The target was a bacterial protein of the GIY-YIG nuclease family, and the sequence used may be just one domain of it.

Target sequence: MEFPGYDKVNVSWEELSGLIDTDAWKTALANQKGVYLITDSSNGKKYVGSATGENMLWGRWKEYIANGNGGNIELKNLDFSYIQKNFRYSILEIYKSTTDDDAILERESWWKELLMTRQFGYNKK

The site combined a helical stretch of the target, including Trp110, Trp111, Glu113, Leu114, Leu115 and Phe120, with nearby Met116, strand residues such as Lys46, Ile91 and Leu92, and Asn43 and Asp7.

Starting binder: SIEELAELFETFGAKVKKLLRSAGEMSPEEFARFARLIVEAFLDNLRNILEEDAEEEKSGSKSKKKR

In silico complex, binder last:
Amino acid sequence: MEFPGYDKVNVSWEELSGLIDTDAWKTALANQKGVYLITDSSNGKKYVGSATGENMLWGRWKEYIANGNGGNIELKNLDFSYIQKNFRYSILEIYKSTTDDDAILERESWWKELLMTRQFGYNKK
Amino acid sequence: SIEELAELFETFGAKVKKLLRSAGEMSPEEFARFARLIVEAFLDNLRNILEEDAEEEKSGSKSKKKR
Repeated sequence: MEFPGYDKVNVSWEELSGLIDTDAWKTALANQKGVYLITDSSNGKKYVGSATGENMLWGRWKEYIANGNGGNIELKNLDFSYIQKNFRYSILEIYKSTTDDDAILERESWWKELLMTRQFGYNKK
Repeated sequence: SIEELAELFETFGAKVKKLLRSAGEMSPEEFARFARLIVEAFLDNLRNILEEDAEEEKSGSKSKKKR
């Protein structure tokens, strides 16, 4: 399946698990840093995170596919099957790989405030 | 709770104001997308609070029904 464009990504766990290793999706995500959004479709709670590490968005989202919670203490109380059933993945902003990580962290915080994820979502901080 | 609802409405208003202050730095498409996300978050959180309050009323009503 072709990559739909960063502003149009909105996929379930199952969709992402089938797409993430395709050439189109890996090419699109592996060299872009970003701020992403996870939405729990069962209750509307949101989680905002950023991807600045190895393989950037692709690497981070592969971690979420591998175990559900991506190593996030904020999500570790959720069963893998619950995540597979209910989580959707979207991209809020993308950045060149050369963008300063601190700038991206500031945008992550901006989105947490905008979407109220500290007060009403999964983000503890 | 009434406090949670009040906080949600206050926060929503503040985020709308924050978005409007940034509108000159955004394309119309970006503005529309961000506005939709704020509204979606508001509606999702409102629904969640109302469902939680309904559940608390059923299970915790013994301590709060005395009115």

This 67-residue helical minibinder began without a reliable pose on the target. Each trial made one replacement in the incumbent, the best design up to that point, and was judged against it. All structures and outcomes here were computed, and none came from a binding experiment.

## Trial 1: position 45

Changing asparagine 45 to serine, in the binder's second helix, gave a predicted loss. Serine is polar like asparagine but shorter. Neither design could be placed reliably, so contacts could not explain the difference, and the starting design remained the incumbent.

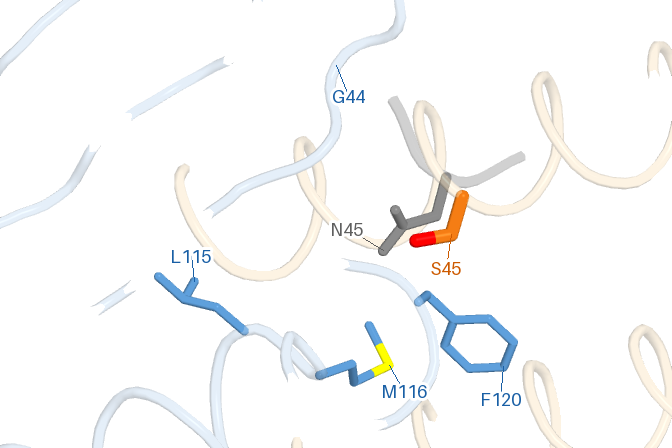
Asparagine 45 to serine near target Gly44, Leu115, Met116 and Phe120, with the old side chain gray, the new one orange and target residues blue. Dashes in these pictures mark polar contacts in a single prediction; a bond that most other predictions lack is treated as absent in the text.

## Trial 2: position 13

Replacing glycine 13 with proline, in the first helix, brought a large predicted gain and a new incumbent. The binder now had a defined pose, although Pro13 made no consistent contact with the target. Proline restricts the backbone and often bends a helix, so it may have acted through the binder's own shape.

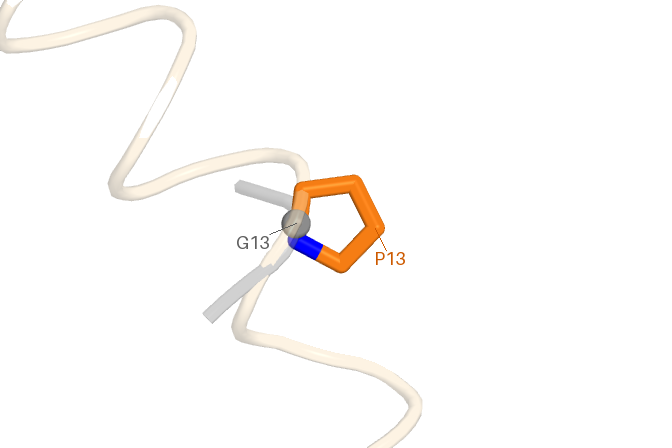
Glycine 13 to proline, with no target residue close enough to draw.

## Trial 3: position 48

The second-helix replacement of asparagine 48 with aspartate was expected to hurt greatly. Asn48 had hydrogen-bonded to the backbone of target Asn43, and the variant had no dependable pose. Aspartate is similar in size but charged, and it lacks the amide NH₂ that may have donated that bond.

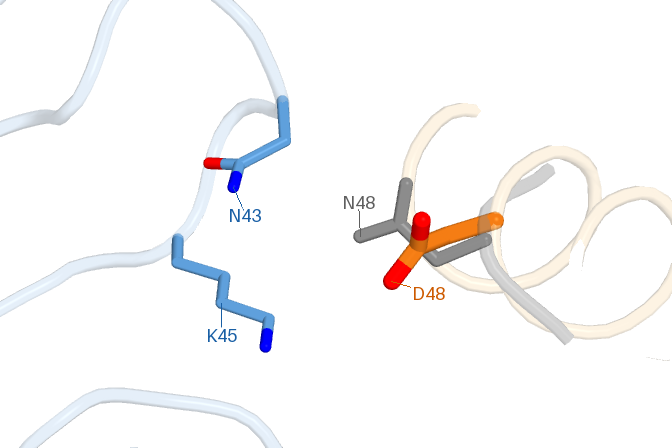
Asparagine 48 to aspartate, overlaid on the incumbent's pose near target Asn43 and Lys45.

## Trial 4: position 11

Threonine 11 to leucine, in the first helix, produced a large predicted loss. Thr11 had only grazed target Met116, and with leucine the binder's placement became uncertain. A larger hydrophobic group might seem to suit a methionine neighbor, but there may have been too little room.

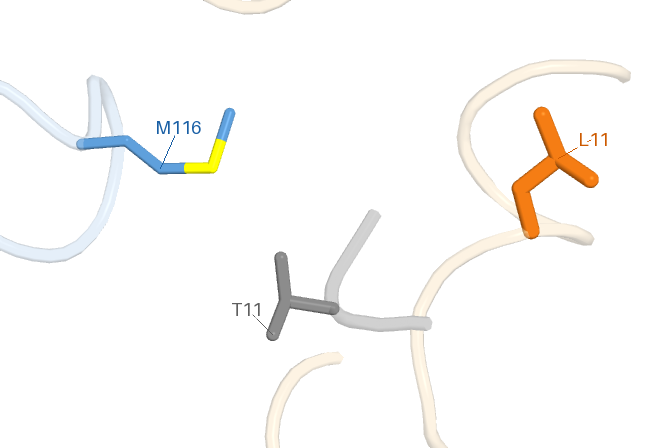
Threonine 11 to leucine, overlaid on the incumbent's pose near target Met116.

## Trial 5: position 38

Exchanging isoleucine 38 for leucine, in the second helix, was expected to help, and the variant became the incumbent. Both side chains packed against target Leu114, while the binder's Leu19 ceased to pack on that residue. The contacts alone did not explain the gain. Leucine branches farther from the backbone and favors helices more, which may have improved the fit.

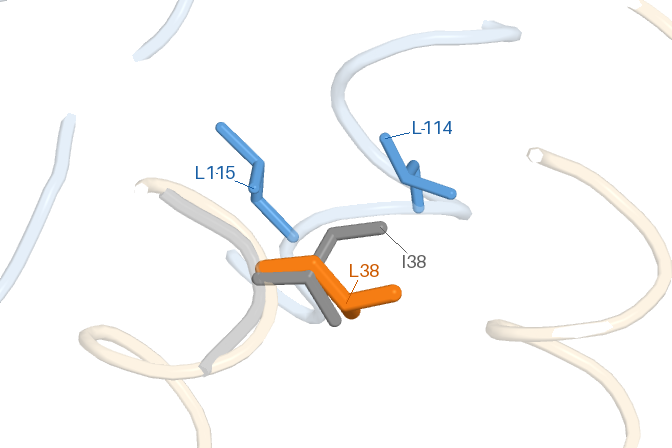
Isoleucine 38 to leucine beside target Leu114 and Leu115.

## Trial 6: position 41

A large predicted loss followed the change of alanine 41 to glutamate in the second helix. Ala41 had rested against target Leu115, whereas the variant could not be placed reliably. A longer, charged side chain probably suited this close, nonpolar contact poorly, even with target Lys46 nearby.

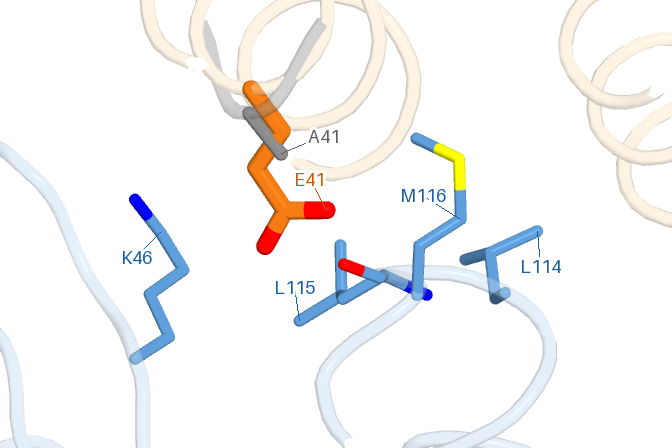
Alanine 41 to glutamate, overlaid on the incumbent's pose near target Lys46, Leu114, Leu115 and Met116.

## Trial 7: position 33

Arginine 33 to isoleucine, early in the second helix, was expected to hurt badly. Arg33 had lain against target Asp7 and hydrogen-bonded to the backbone of target Ile91. Isoleucine left the pose uncertain, plausibly because it offers neither a side-chain hydrogen-bond donor nor a positive charge to complement the aspartate.

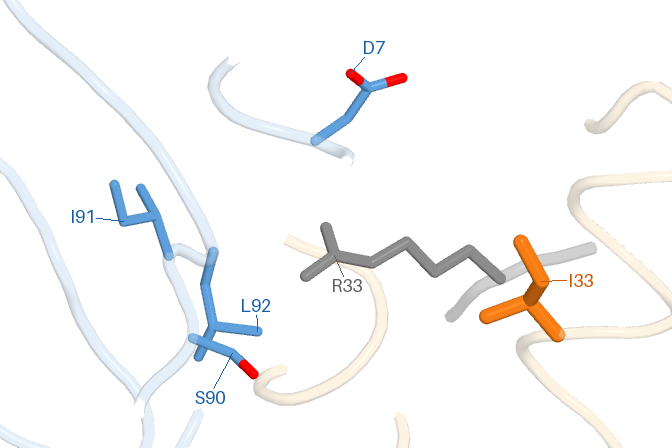
Arginine 33 to isoleucine, overlaid on the incumbent's pose near target Asp7, Ser90, Ile91 and Leu92.

## Trial 8: position 19

Shortening leucine 19 to alanine, in the first helix, caused a large predicted loss. Leu19 had only brushed target Trp110 and Leu114, yet the variant had no reliable pose. Such light contact hardly accounted for the effect, so the leucine may also have supported the packing between the binder's helices.

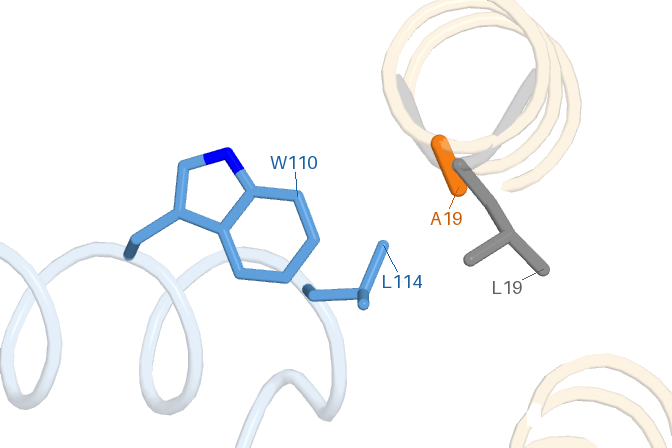
Leucine 19 to alanine near target Trp110 and Leu114.

## Trial 9: position 19

With leucine 19 changed to glutamate, the predicted loss was large. A light touch on target Trp110 and Leu114 again gave way to an uncertain placement. Glutamate restored some bulk, but its charge was probably unwelcome beside these hydrophobic residues and the target's acidic Glu113.

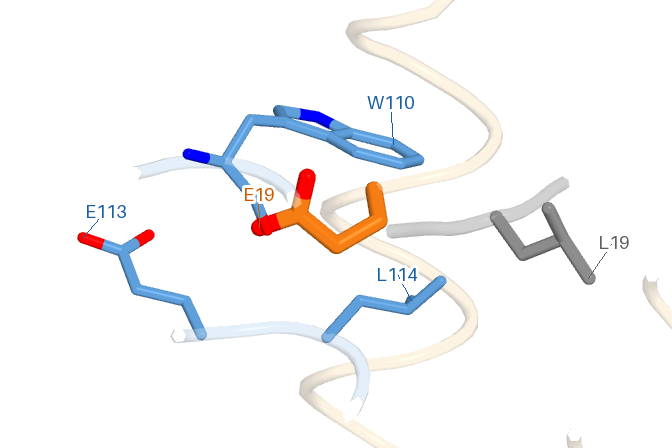
Leucine 19 to glutamate, overlaid on the incumbent's pose near target Trp110, Glu113 and Leu114.

## Trial 10: position 4

Glutamate 4 to glycine, near the start of the first helix, was expected to hurt considerably. Both residues made only glancing contact with target Phe120, so the interface offered no clear explanation. Glycine's flexibility may have loosened this end of the helix.

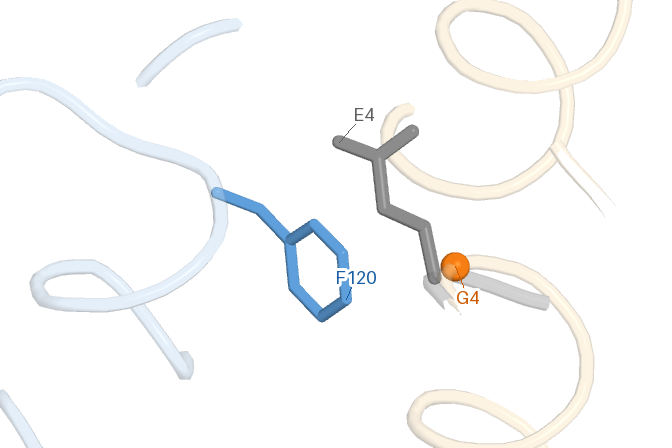
Glutamate 4 to glycine near target Phe120.

## Trial 11: position 33

Replacing arginine 33 with tyrosine led to a large predicted loss. Tyrosine kept both the packing on target Asp7 and the hydrogen bond to the target's Ile91 backbone, though the binder's Leu8 lost its packing on target Met116. Similar local contacts were not enough, perhaps because a rigid, neutral ring cannot stand in for a flexible, positive side chain.

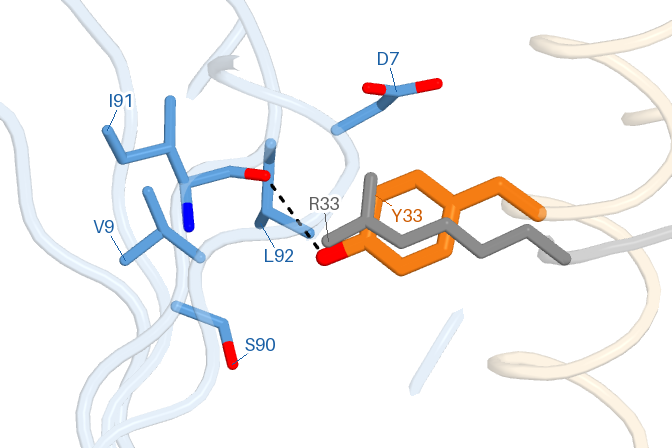
Arginine 33 to tyrosine near target Asp7, Val9, Ser90, Ile91 and Leu92.

## Trial 12: position 38

The change of leucine 38 to arginine was expected to hurt severely. Leu38 had packed on target Leu114, and with arginine no dependable pose remained. Burying a charged group against this patch of leucines and tryptophans would probably be costly.

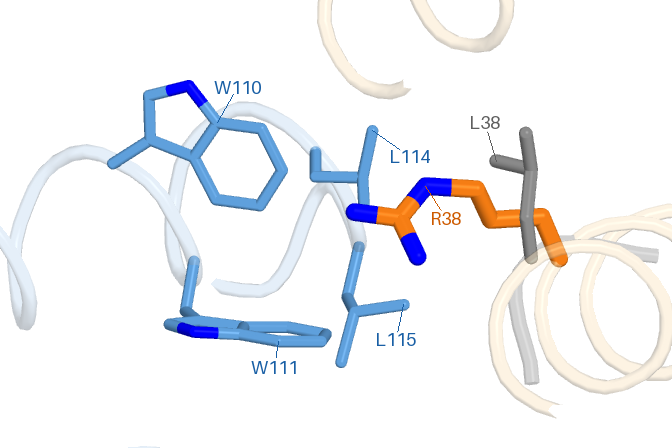
Leucine 38 to arginine, overlaid on the incumbent's pose near target Trp110, Trp111, Leu114 and Leu115.

## Trial 13: position 19

Leucine 19 to proline came out as a large predicted loss. The leucine had lightly touched target Trp110 and Leu114, while the variant could not be positioned with confidence. Proline removes both hydrophobic reach and a helical backbone hydrogen bond, and its benefit at position 13 did not transfer here.

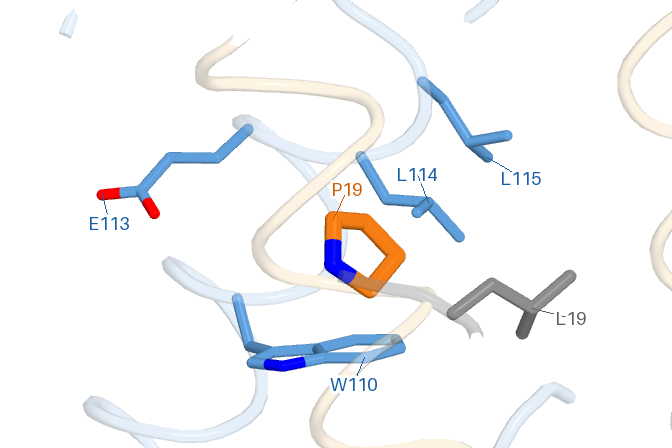
Leucine 19 to proline, overlaid on the incumbent's pose near target Trp110, Glu113, Leu114 and Leu115.

## Trial 14: position 51

Changing glutamate 51 to arginine, farther along the second helix, yielded a predicted gain and was carried forward in the new incumbent. Glu51 had made no lasting target contact, whereas Arg51 just reached target Asn43. Its greater length may have helped at this polar edge, but the contact was slight, and the charge reversal may also have mattered.

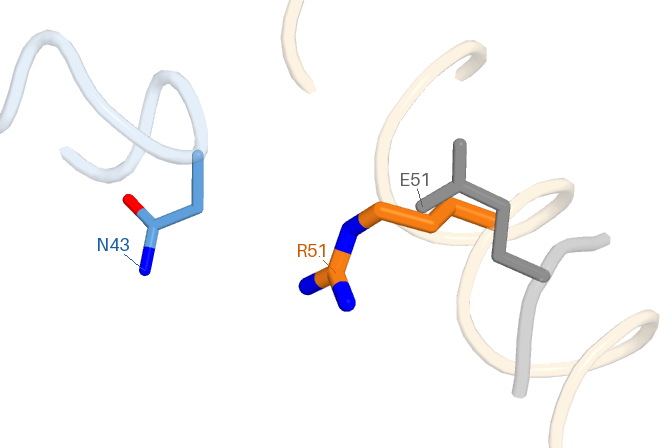
Glutamate 51 to arginine near target Asn43.

## Trial 15: position 11

Threonine 11 to leucine, now made in the incumbent containing Leu38 and Arg51, was expected to hurt greatly. As before, a faint contact with target Met116 gave way to an unreliable pose. The repeat suggested that the poor fit belonged to this position, whatever had changed at positions 38 and 51.

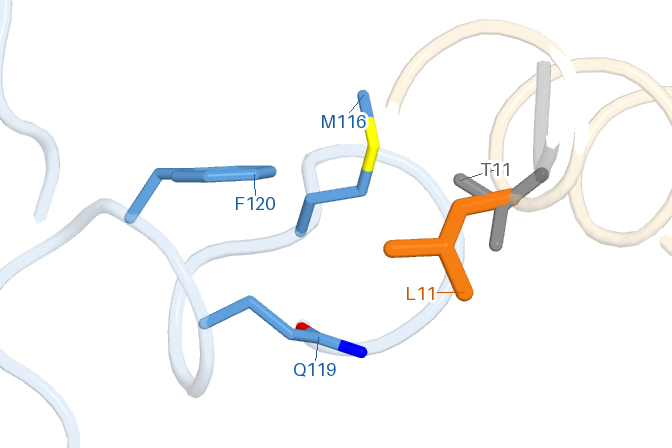
Threonine 11 to leucine, overlaid on the incumbent's pose near target Met116, Gln119 and Phe120.

## Trial 16: position 15

For lysine 15 to serine, in the first helix, the result was a large predicted loss. Lys15 had packed along target Glu113, Leu114 and Met116 and hydrogen-bonded to the Glu113 backbone. The variant's placement was uncertain. Serine was probably too short to replace either lysine's nonpolar stem or its hydrogen-bonding tip.

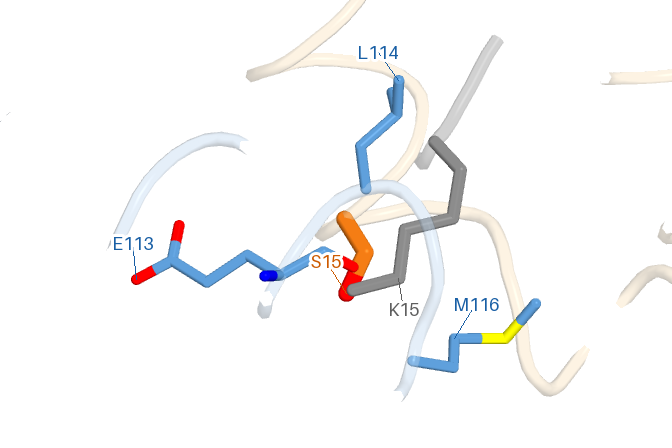
Lysine 15 to serine, overlaid on the incumbent's pose near target Glu113, Leu114 and Met116.

## Trial 17: position 4

Glutamate 4 to aspartate was predicted to make essentially no difference, and the incumbent stayed. Both residues packed on target Phe120, although the binder's Phe34 lost its packing on target Trp110. Taken with the glycine result, this suggested that a shorter acidic side chain was tolerable here, while having no side chain was not.

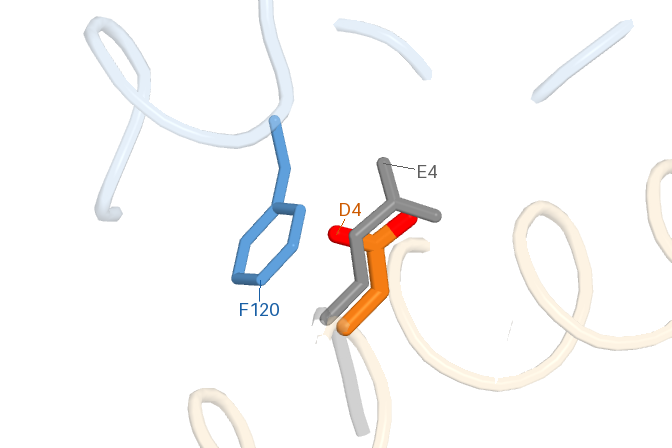
Glutamate 4 to aspartate beside target Phe120.

## Trial 18: position 19

Leucine 19 to alanine, repeated in the incumbent containing Arg51, registered a large predicted loss. This time a pose was retained, but Ala19 did not keep leucine's light contact with target Trp110 and Leu114. The binder's Glu7 moved from target Phe120 to Met116, and its Phe34 gained packing on target Leu114. Its Lys15 stopped packing on target Glu113, and its Arg33 lost a hydrogen bond to the target's Leu92 backbone. These scattered shifts suggested that Leu19 helped hold the wider interface in register.

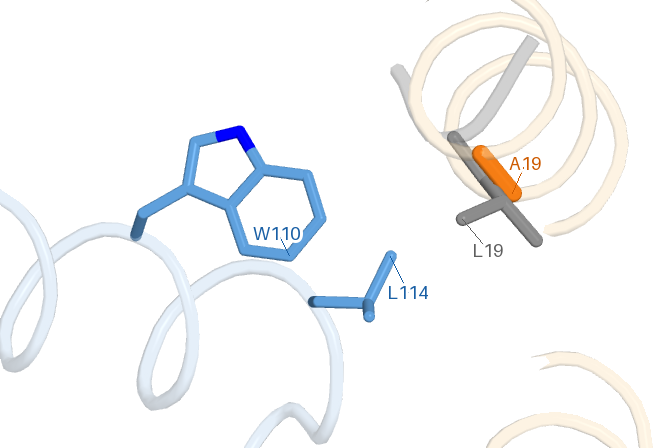
Leucine 19 to alanine near target Trp110 and Leu114.

## Trial 19: position 33

Substituting phenylalanine for arginine 33 was expected to hurt substantially. In this incumbent, Arg33 packed on target Asp7 and hydrogen-bonded to the backbones of target Asp7, Ile91 and Leu92. Phe33 held no consistent target contact, and the binder's Phe34 lost its packing on target Trp110. All the replacements tried here pointed to a need for arginine's reach, charge and hydrogen-bond donors, though they did not separate these properties.

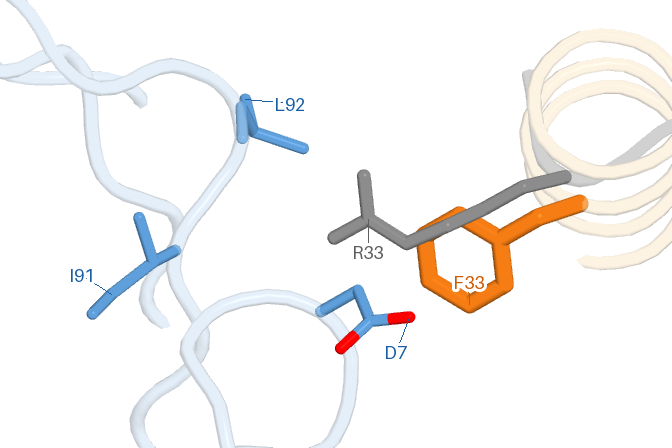
Arginine 33 to phenylalanine near target Asp7, Ile91 and Leu92.

## The resulting design

The overall best design came from trial 14 and carried glycine 13 to proline, isoleucine 38 to leucine and glutamate 51 to arginine. It represented a large predicted gain over the start, with a confidently modelled interface.

Final sequence: SIEELAELFETFPAKVKKLLRSAGEMSPEEFARFARLLVEAFLDNLRNILREDAEEEKSGSKSKKKR

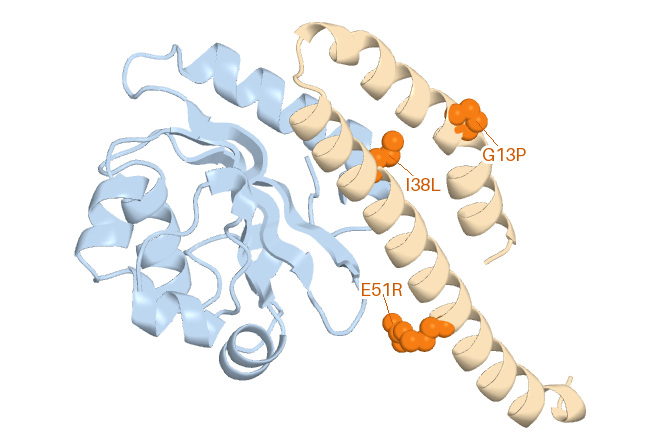
The whole final complex, with the target pale blue, the binder pale orange and the side chains that differ from the start as orange spheres.

## What this target wants from a binder

The predictions favored a hydrophobic center covering target Trp110, Trp111, Leu114 and Leu115, supplied by the binder's Phe34, Leu37, Leu38 and small Ala41. Leucine was preferred to isoleucine at position 38, and Leu19 mattered despite its light contact. Target Phe120 was covered by the binder's Glu4, Glu7, Leu8, Asn45 and Ile49, with aspartate also tolerated at position 4.

Around this center, the predictions favored long, positive side chains: the binder's Lys15 at the target's Glu113 backbone, and its Arg33 at the backbones of target Asp7, Ile91 and Leu92. Near target Asn43, they preferred a neutral amide at binder position 48 and arginine at 51. Modelled salt bridges joined binder Lys18 to target Glu113 and binder Asp44 to target Lys46, though neither was tested by replacement. Away from the interface, proline was favored over glycine at position 13.

The predictions argued against the charged residues tried at binder positions 19, 38, 41 and 48, shorter side chains at 15, 19 and 45, proline at 19, leucine at 11, glycine at 4, and hydrophobic or aromatic substitutes for Arg33.